Binding a cyclic nucleotide-binding domain protein from Sphingobacterium

Target sequence: MEKLVDETKSNCSYTKGKVRKELEHLLNKHGIKSSLSKQMFYEKCKIRTLVKGSAVFFEGKVNNSEYVLLSGILHRYNSCEKENVVTTGFYIPKALITPHFLRTKNNKSIFGLHAVTDVVIAEISLKEYKRLRKLFKEFEAFERHYIQEEILHISHNKVFLRCYDAKERLLFFRRQFPDLENSIPHSLIASYLGITHVSLSRLRGEIAKSKITVEESNNS

Starting binder sequence: MSKLEEILEKLEELIEEAKEKGYDDKELLDFLEALIKFVKSKKLSSKYRKQMIKVFEEIVELMEKLIK

Structure prediction before any mutation:
Amino acid sequence: MEKLVDETKSNCSYTKGKVRKELEHLLNKHGIKSSLSKQMFYEKCKIRTLVKGSAVFFEGKVNNSEYVLLSGILHRYNSCEKENVVTTGFYIPKALITPHFLRTKNNKSIFGLHAVTDVVIAEISLKEYKRLRKLFKEFEAFERHYIQEEILHISHNKVFLRCYDAKERLLFFRRQFPDLENSIPHSLIASYLGITHVSLSRLRGEIAKSKITVEESNNS
Amino acid sequence: MSKLEEILEKLEELIEEAKEKGYDDKELLDFLEALIKFVKSKKLSSKYRKQMIKVFEEIVELMEKLIK
């Protein structure tokens, strides 16, 4: 039985002031410049702490919220037959989660989102977000940014994974997520790359040997 | 012309439309142009060509939302 707890007893020192500053910084970075719009977005958010393994939302279930990742690591995934899952992406803090209009069909989520570590998220209801959207035109630029991000995601996951071998895919993963490889279970990385855990281990070793050889050659 | 080539040409048209409308995210537009060139350079199996058509239909749909 998996517990979804909106508010767990947290050992995290994430204060209201720190949350507000980080959220406003992220919003400003993405084109939401007005102090009023940032303040209203923050005031309509609920801050939630979720433990490792918790679902933010499940594939195929109705979801009516927008989310910001403030701390910890999330992965997006799709289910295969017989409880197998395929990881299709990661979110690292501080990140806006793919907007509702890009991740739902008929109000049902097209992928699942789970905590890889303990996480802190900000959640705003879709109703409140749409109200802010009507009041502040700058949310249009925010939404355009996320359409761009989804185009890049599709390109990396669906075009490049079909056209590159496993070595190239691992090198792209390392460039995209420079610090993630030693922070999360390698089984999730292997799933994301479409290879086995054993193949990932061998490939990591092969790349390390090749890098040493190239560095020795270049130093002569 | 093949379906894949048709959808890639549609994407090229949307890229030009974005430039004409003053959409100034040059990094995205350059990336998409490079992506089209990359895919055109690959010899894809019939299975992968069908998959790519669906993928680029998704990209076209998102581009239409982006510039509208």

The site is a mostly helical stretch of the target from R144 to E168, with F101 and L102 alongside. Nonpolar side chains such as I151, V159 and F160 lie among polar ones such as Q148, S155 and K158. The 68-residue minibinder meets it with its second and third helices and nearby loops. Below, residues numbered above 100 are the target's, and all others are the binder's. Every structure and effect described here is computed, from predicted models assessed at the interface, and none is measured.

Round 1. The mutations are K42Y, Q51N and K65Y. In the starting design, K42 in a loop grazes C163, while on the third helix Q51 hydrogen-bonds to R162 and K65 brushes I147. Computed binding goes down sharply, and the mutations are dropped. The binder can no longer be placed with confidence, so its new contacts are unknown. Two flexible lysines become bulky rings and a hydrogen-bonding side chain is shortened, any of which could be responsible.

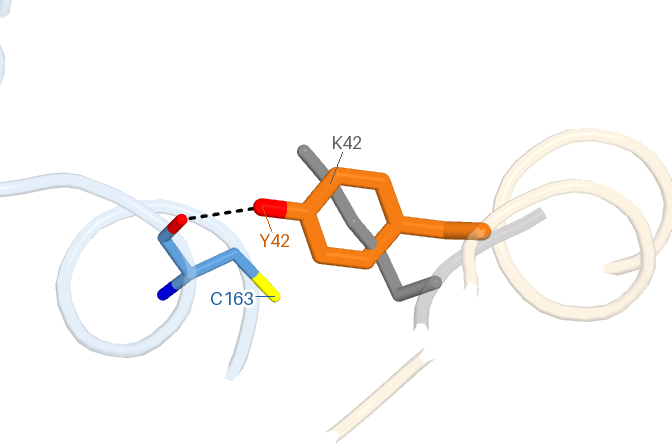
K42Y beside target C163, with the old side chain in gray, the new one in orange and the target's residues in blue. Each close-up shows one of several predicted models, with close polar atoms joined by dashes; some don't hold up in repeat predictions, and the text doesn't count them.

Round 2. K42Q is combined with E58Q and I59L. K42 lies at the edge of C163; on the third helix, E58 forms a salt bridge with K158 and I59 rests against I154. Against the starting design, computed binding goes down a long way, and none is kept. The prediction settles on no reliable arrangement. The set removes two charges and moves the branch point of a packing side chain, but these effects cannot be separated.

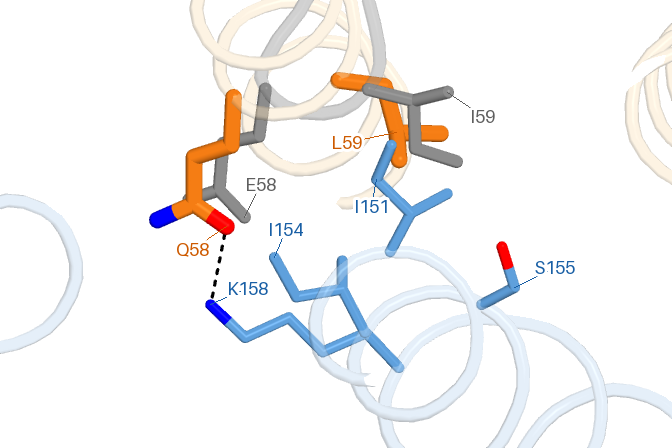
I59L and E58Q with target I151, I154, S155 and K158.

Round 3. L44I alters a loop residue that just reaches C163, and F56V a third-helix residue that leans on V159. Computed binding goes down, leaving the starting design in place. The binder's position is again uncertain. Valine has much less reach than phenylalanine and may leave V159 poorly covered, though L44I could also contribute.

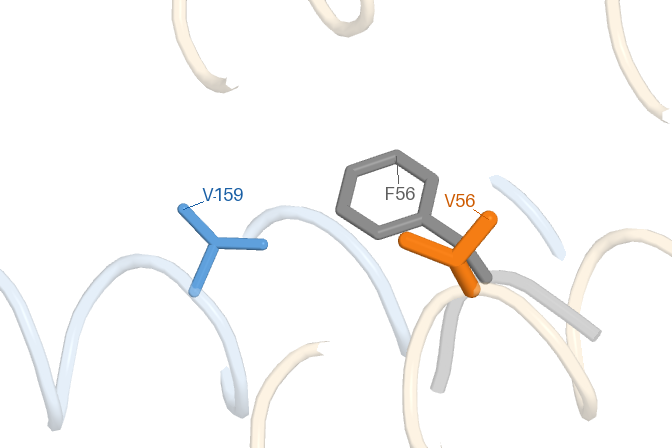
F56V and target V159.

Round 4. Two loop residues change through D25N and K42R. D25 hydrogen-bonds to Q148, and K42 makes only glancing contact with C163. Computed binding goes up, and the pair becomes part of the best design so far. N25 keeps the hydrogen bond and also packs against Q148, while R42 hydrogen-bonds to the backbone of C163. A neutral amide can both donate to and accept from glutamine, and arginine offers a broad donor group to a backbone carbonyl. Either or both may account for the gain.

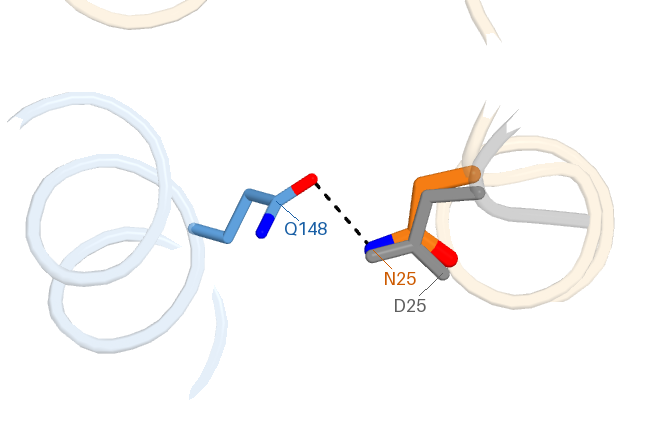
D25N next to target Q148.

Round 5. R42E reverses the charge of the residue bonded to the C163 backbone. It comes with L62I, at a third-helix leucine that contacts I147, E150 and I151. The result is a steep drop in computed binding, and both are discarded. No dependable model of the complex emerges. Glutamate cannot donate arginine's hydrogen bond, and isoleucine shifts bulk toward the helix backbone, so each is a plausible cause.

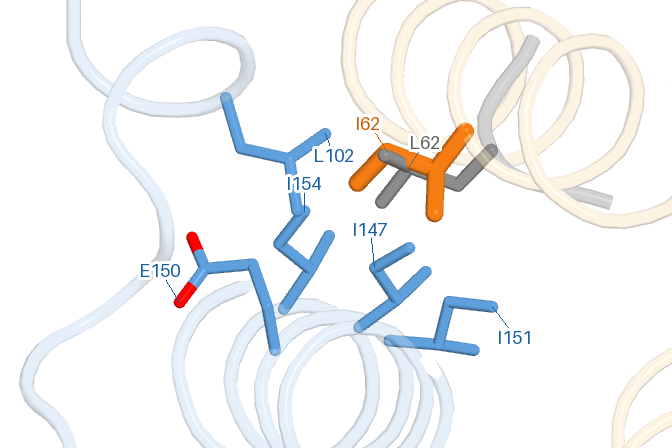
L62I among target L102, I147, E150, I151 and I154.

Round 6. F31W, L32S and F38L all fall on the second helix. F31 lies against L152, S155 and F160, L32 skims I151, and F38 covers C163 and Y164. Computed binding goes down heavily, so the round 4 design stands. W31 retains L152 and S155 but leaves F160 for H156 and F172. S32 has no stable contact, L38 keeps the partners of F38, and Y23 loses its hydrogen bond to Q148. The larger ring may displace the helix, and serine may weaken its nonpolar face.

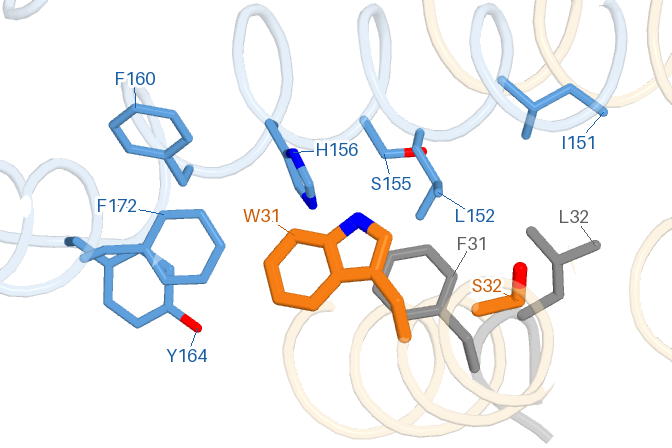
F31W and L32S with target I151, L152, S155, H156, F160, Y164 and F172.

Round 7. The mutations are Y23K and L35N. Loop residue Y23 hydrogen-bonds to Q148, and L35 on the second helix sits against V159 and F160. There is a large fall in computed binding, and neither is retained. K23 brings its positive charge near R144. N35 trades nonpolar packing for a hydrogen bond to S155, and R42 loses its bond to C163. Charge repulsion and a polar group on a nonpolar patch probably outweigh the new bond.

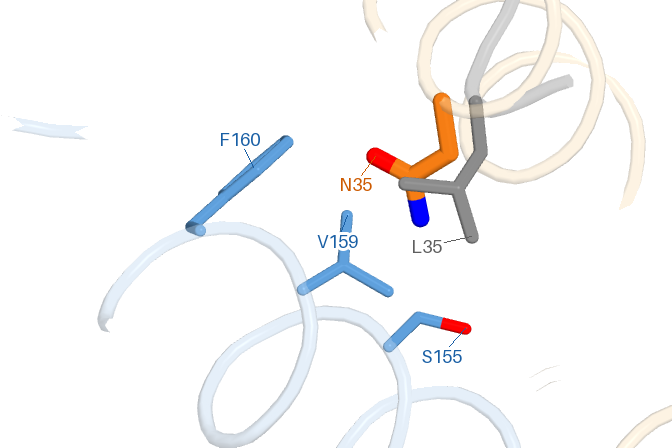
L35N facing target S155, V159 and F160.

Round 8. F31H alone replaces the ring that packs against L152, S155 and F160. Computed binding goes up, and H31 joins the best design so far. Histidine preserves that packing and adds a hydrogen bond to S155. Elsewhere L35 gains contact with S155, and Q51 loses its bond to R162. A compact ring with polar nitrogens appears well suited to a spot where a hydroxyl sits among nonpolar side chains.

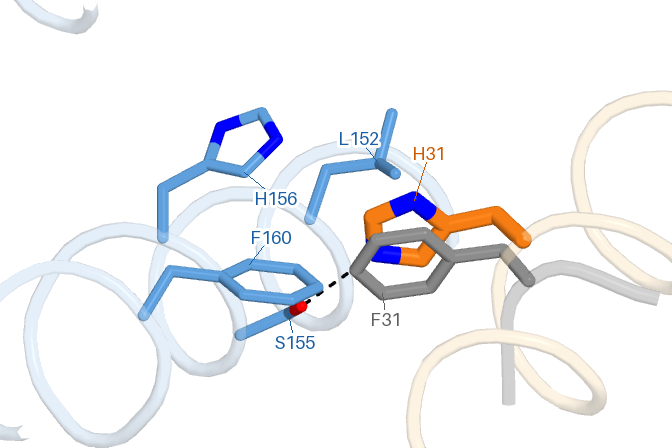
F31H with target L152, S155, H156 and F160.

Round 9. L28Y is paired with K65T. L28, on the second helix, nestles among Q148, I151 and L152, while K65 lightly touches F101 and I147. Computed binding goes down markedly, and the pair is set aside. The binding geometry becomes too uncertain to read. Tyrosine may be too large for the space that leucine fills, although threonine, which suits helices less well than lysine, may share the blame.

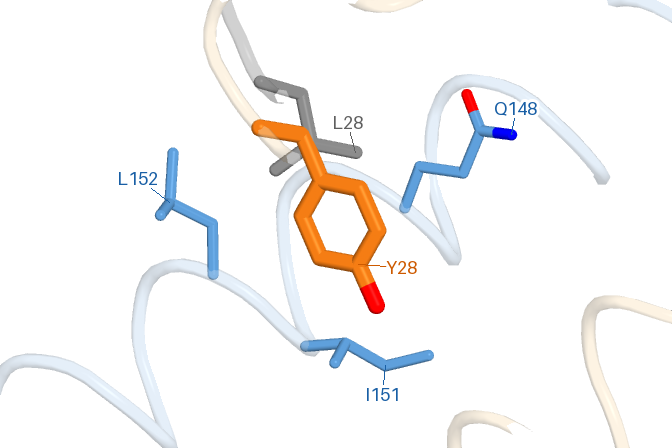
L28Y beside target Q148, I151 and L152.

Round 10. L35F changes the leucine that now contacts S155, V159 and F160. This single mutation sends computed binding far down and is not kept. F35 touches the same residues, but F38 loses V159 and L66 loses I147, while E58 gains packing on I154. The contacts explain little of so large a drop; possibly the ring wedges the two surfaces apart.

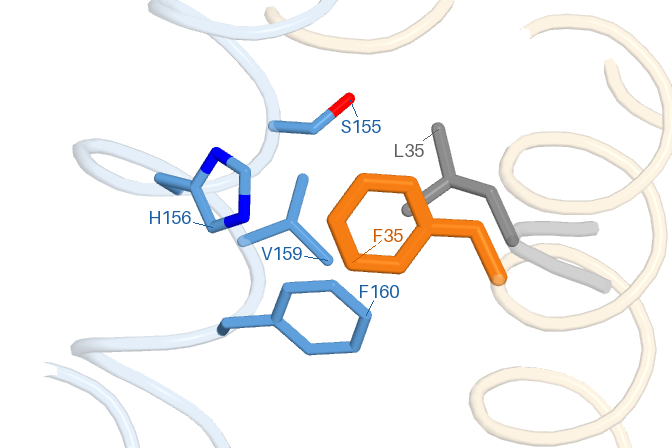
F35 in place of L35 (L35F), with target S155, H156, V159 and F160.

Round 11. L35K puts a charged side chain at the same position opposite S155, V159 and F160. Computed binding goes down by a wide margin, and leucine stays. K35 holds only V159, and F38 loses contact with that residue. New hydrogen bonds from Q51 to R162 and from the L66 backbone to R144 do not compensate. The likely costs are lost packing on F160 and an unpaired charge against a largely nonpolar surface.

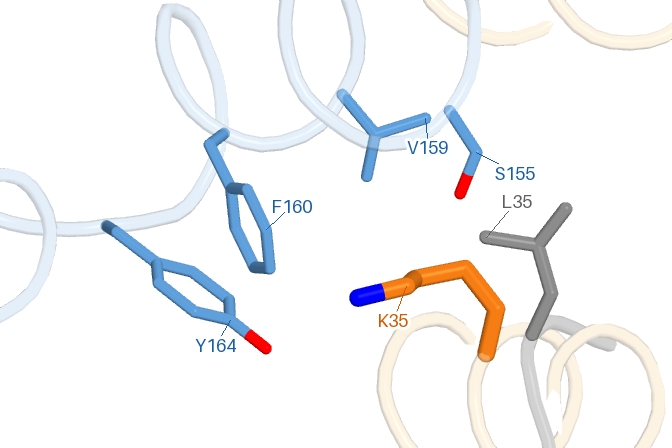
L35K with target S155, V159, F160 and Y164.

Round 12. L66V shortens a residue near the end of the third helix that lies against R144, I147 and Q148. Computed binding holds about level, and the round 8 design remains the best so far. V66 reaches the same partners, while L62 loses E150 and E58 gains I154. This end of the interface seems to accept either aliphatic side chain.

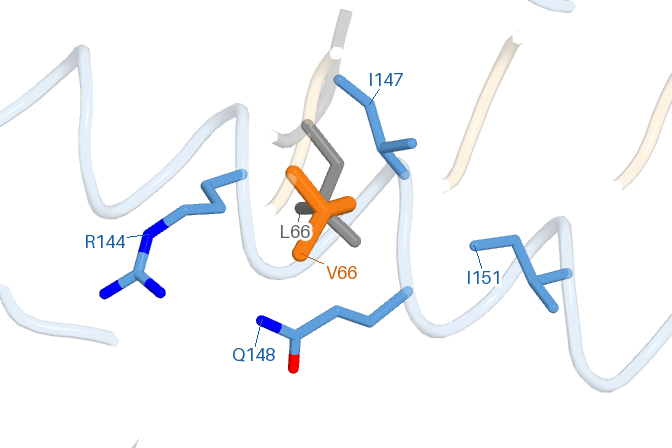
L66V near target R144, I147, Q148 and I151.

Round 13. V39N and M63Q each exchange a nonpolar side chain for an amide. V39 on the second helix grazes V159, and M63 on the third packs against I151. Computed binding goes down steeply, and both are dropped. N39 only brushes C163, and Q63 only brushes I151. The hydrogen bonds of Y23 and N25 to Q148 are lost, though the Y23 backbone forms one instead. The amides may loosen both the interface and the packing between the binder's helices.

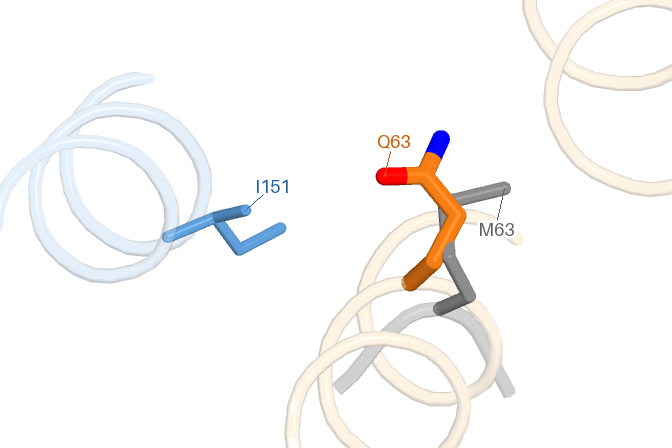
M63Q and target I151.

Round 14. L62V tests on its own the position that contacts I147, E150 and I151. A large decline in computed binding follows, so L62 is retained. V62 keeps I151 and picks up L102 but gives up I147 and E150. Valine, like the isoleucine of round 5, branches next to the backbone, which suggests that this spot favors leucine's shape, with its bulk farther from the helix.

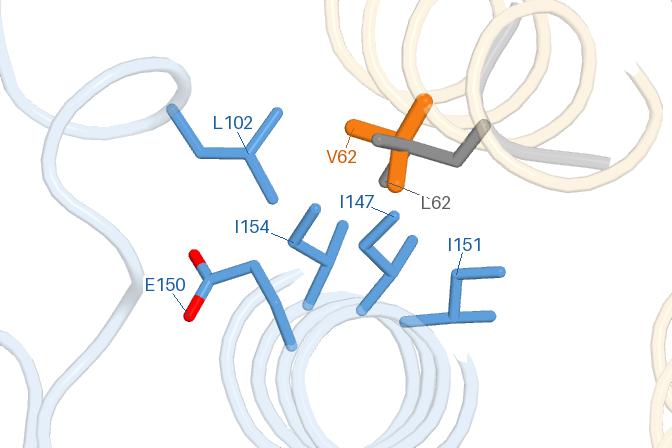
L62V among target L102, I147, E150, I151 and I154.

Round 15. Y23F, L35A and F38L are made together. Y23 packs against Q148 and hydrogen-bonds to it, L35 contacts S155, V159 and F160, and F38 spans V159, F160, C163 and Y164. Computed binding goes up, and all three enter the best design so far. F23 keeps the packing without the hydrogen bond, A35 touches only F160, and L38 holds F160, C163 and Y164. R42 gains a salt bridge with E168, E58 packs on I154, and the L66 backbone bonds to R144. Smaller side chains may let the second helix settle closer, but no one mutation can be credited. F38L, also present in round 6, is at least tolerated in this combination.

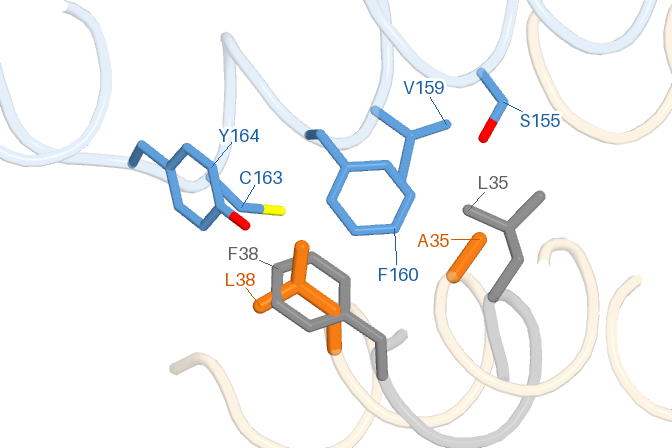
F38L and L35A with target S155, V159, F160, C163 and Y164.

Round 16. Y48A and E58I both lie on the third helix. Y48 by now barely reaches R162, whereas E58 packs on I154 and pairs with K158. Up goes computed binding, and both are carried forward. A48 makes no lasting contact, and I58 only skims I154, with the salt bridge gone. The contacts do not explain the gain, but the salt bridge is evidently dispensable here, as solvent-exposed ion pairs often are.

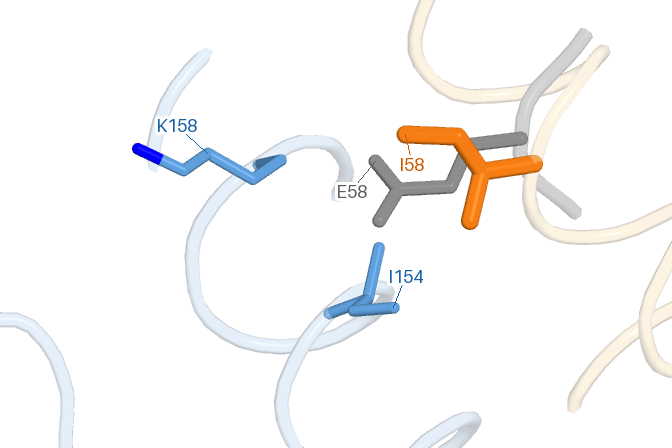
E58I beside target I154 and K158.

Round 17. A35V enlarges the alanine that rests on F160. Computed binding goes down, and alanine is kept. V35 touches V159 as well as F160, so broader contact does not make a better fit. Together with the phenylalanine result, this suggests that room is limited at position 35, though valine's lower helix propensity may also matter.

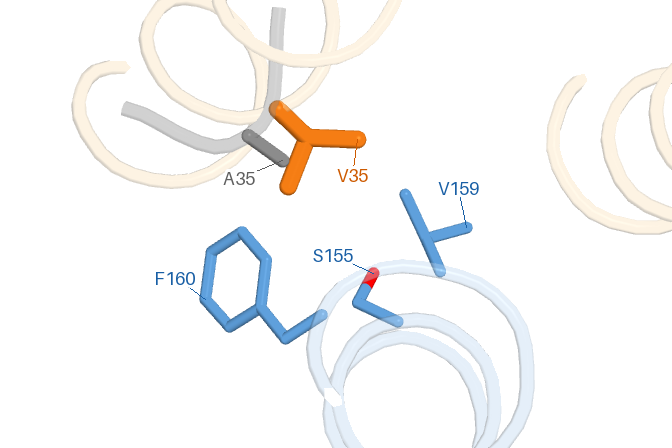
A35V with target S155, V159 and F160.

Round 18. Q51F and I58F place rings on the third helix, where Q51 just reaches R162 and I58 just reaches I154. Computed binding is essentially unchanged, and the pair is not adopted. F51 lies against K158 and R162, F58 packs on I154, and the K65 backbone bonds to R144. These contacts may be too peripheral to add much.

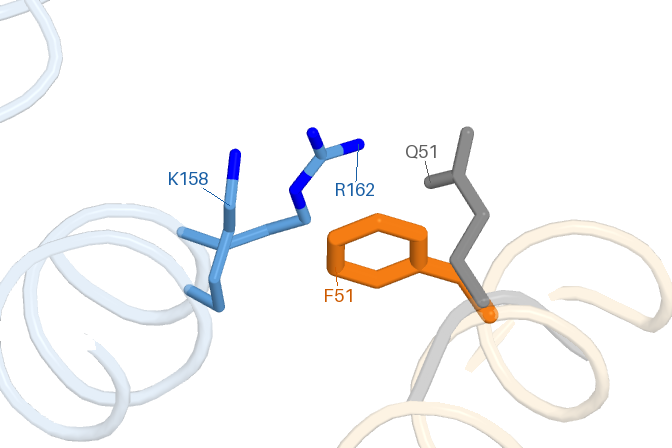
Q51F with target K158 and R162.

The best design overall is that of round 16, carrying Y23F, D25N, F31H, L35A, F38L, K42R, Y48A and E58I. Its interface is modelled with confidence, and its computed binding is far above that of the starting design.

Final binder sequence: MSKLEEILEKLEELIEEAKEKGFDNKELLDHLEAAIKLVKSRKLSSKARKQMIKVFEIIVELMEKLIK

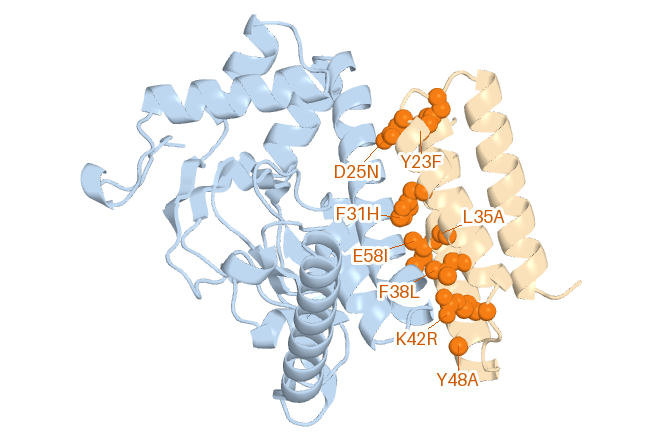
The whole final complex, with the target in pale blue, the binder in pale orange and the side chains that differ from the start as orange spheres.

For this target, the predictions favor a closely fitted nonpolar face with a few well-placed polar groups. On the second helix, L28 meets Q148, I151 and L152, and a compact hydrogen-bonding ring, H31, serves L152, S155 and F160. Position 35 does best small and nonpolar against F160, with L38 continuing over C163 and Y164. In the loops, F23 and N25 engage Q148, and R42 reaches the C163 backbone and E168. On the third helix, M52 and F56 cover V159, I59 covers I154, and L62 and M63 gather around I151. Leucine is preferred at 62, while 66 also accepts valine.

The predictions argue most directly against bulk or positive charge at 35 and valine at 62. With less certainty, because the mutations came in groups, they disfavor larger rings at 28 and 31, a positive charge at 23 near R144, a negative charge at 42, and polar replacements at 32, 35, 39 and 63. Positions 48, 51 and 58 appear permissive, and adding contacts with K158 and R162 brings no clear gain in predicted binding.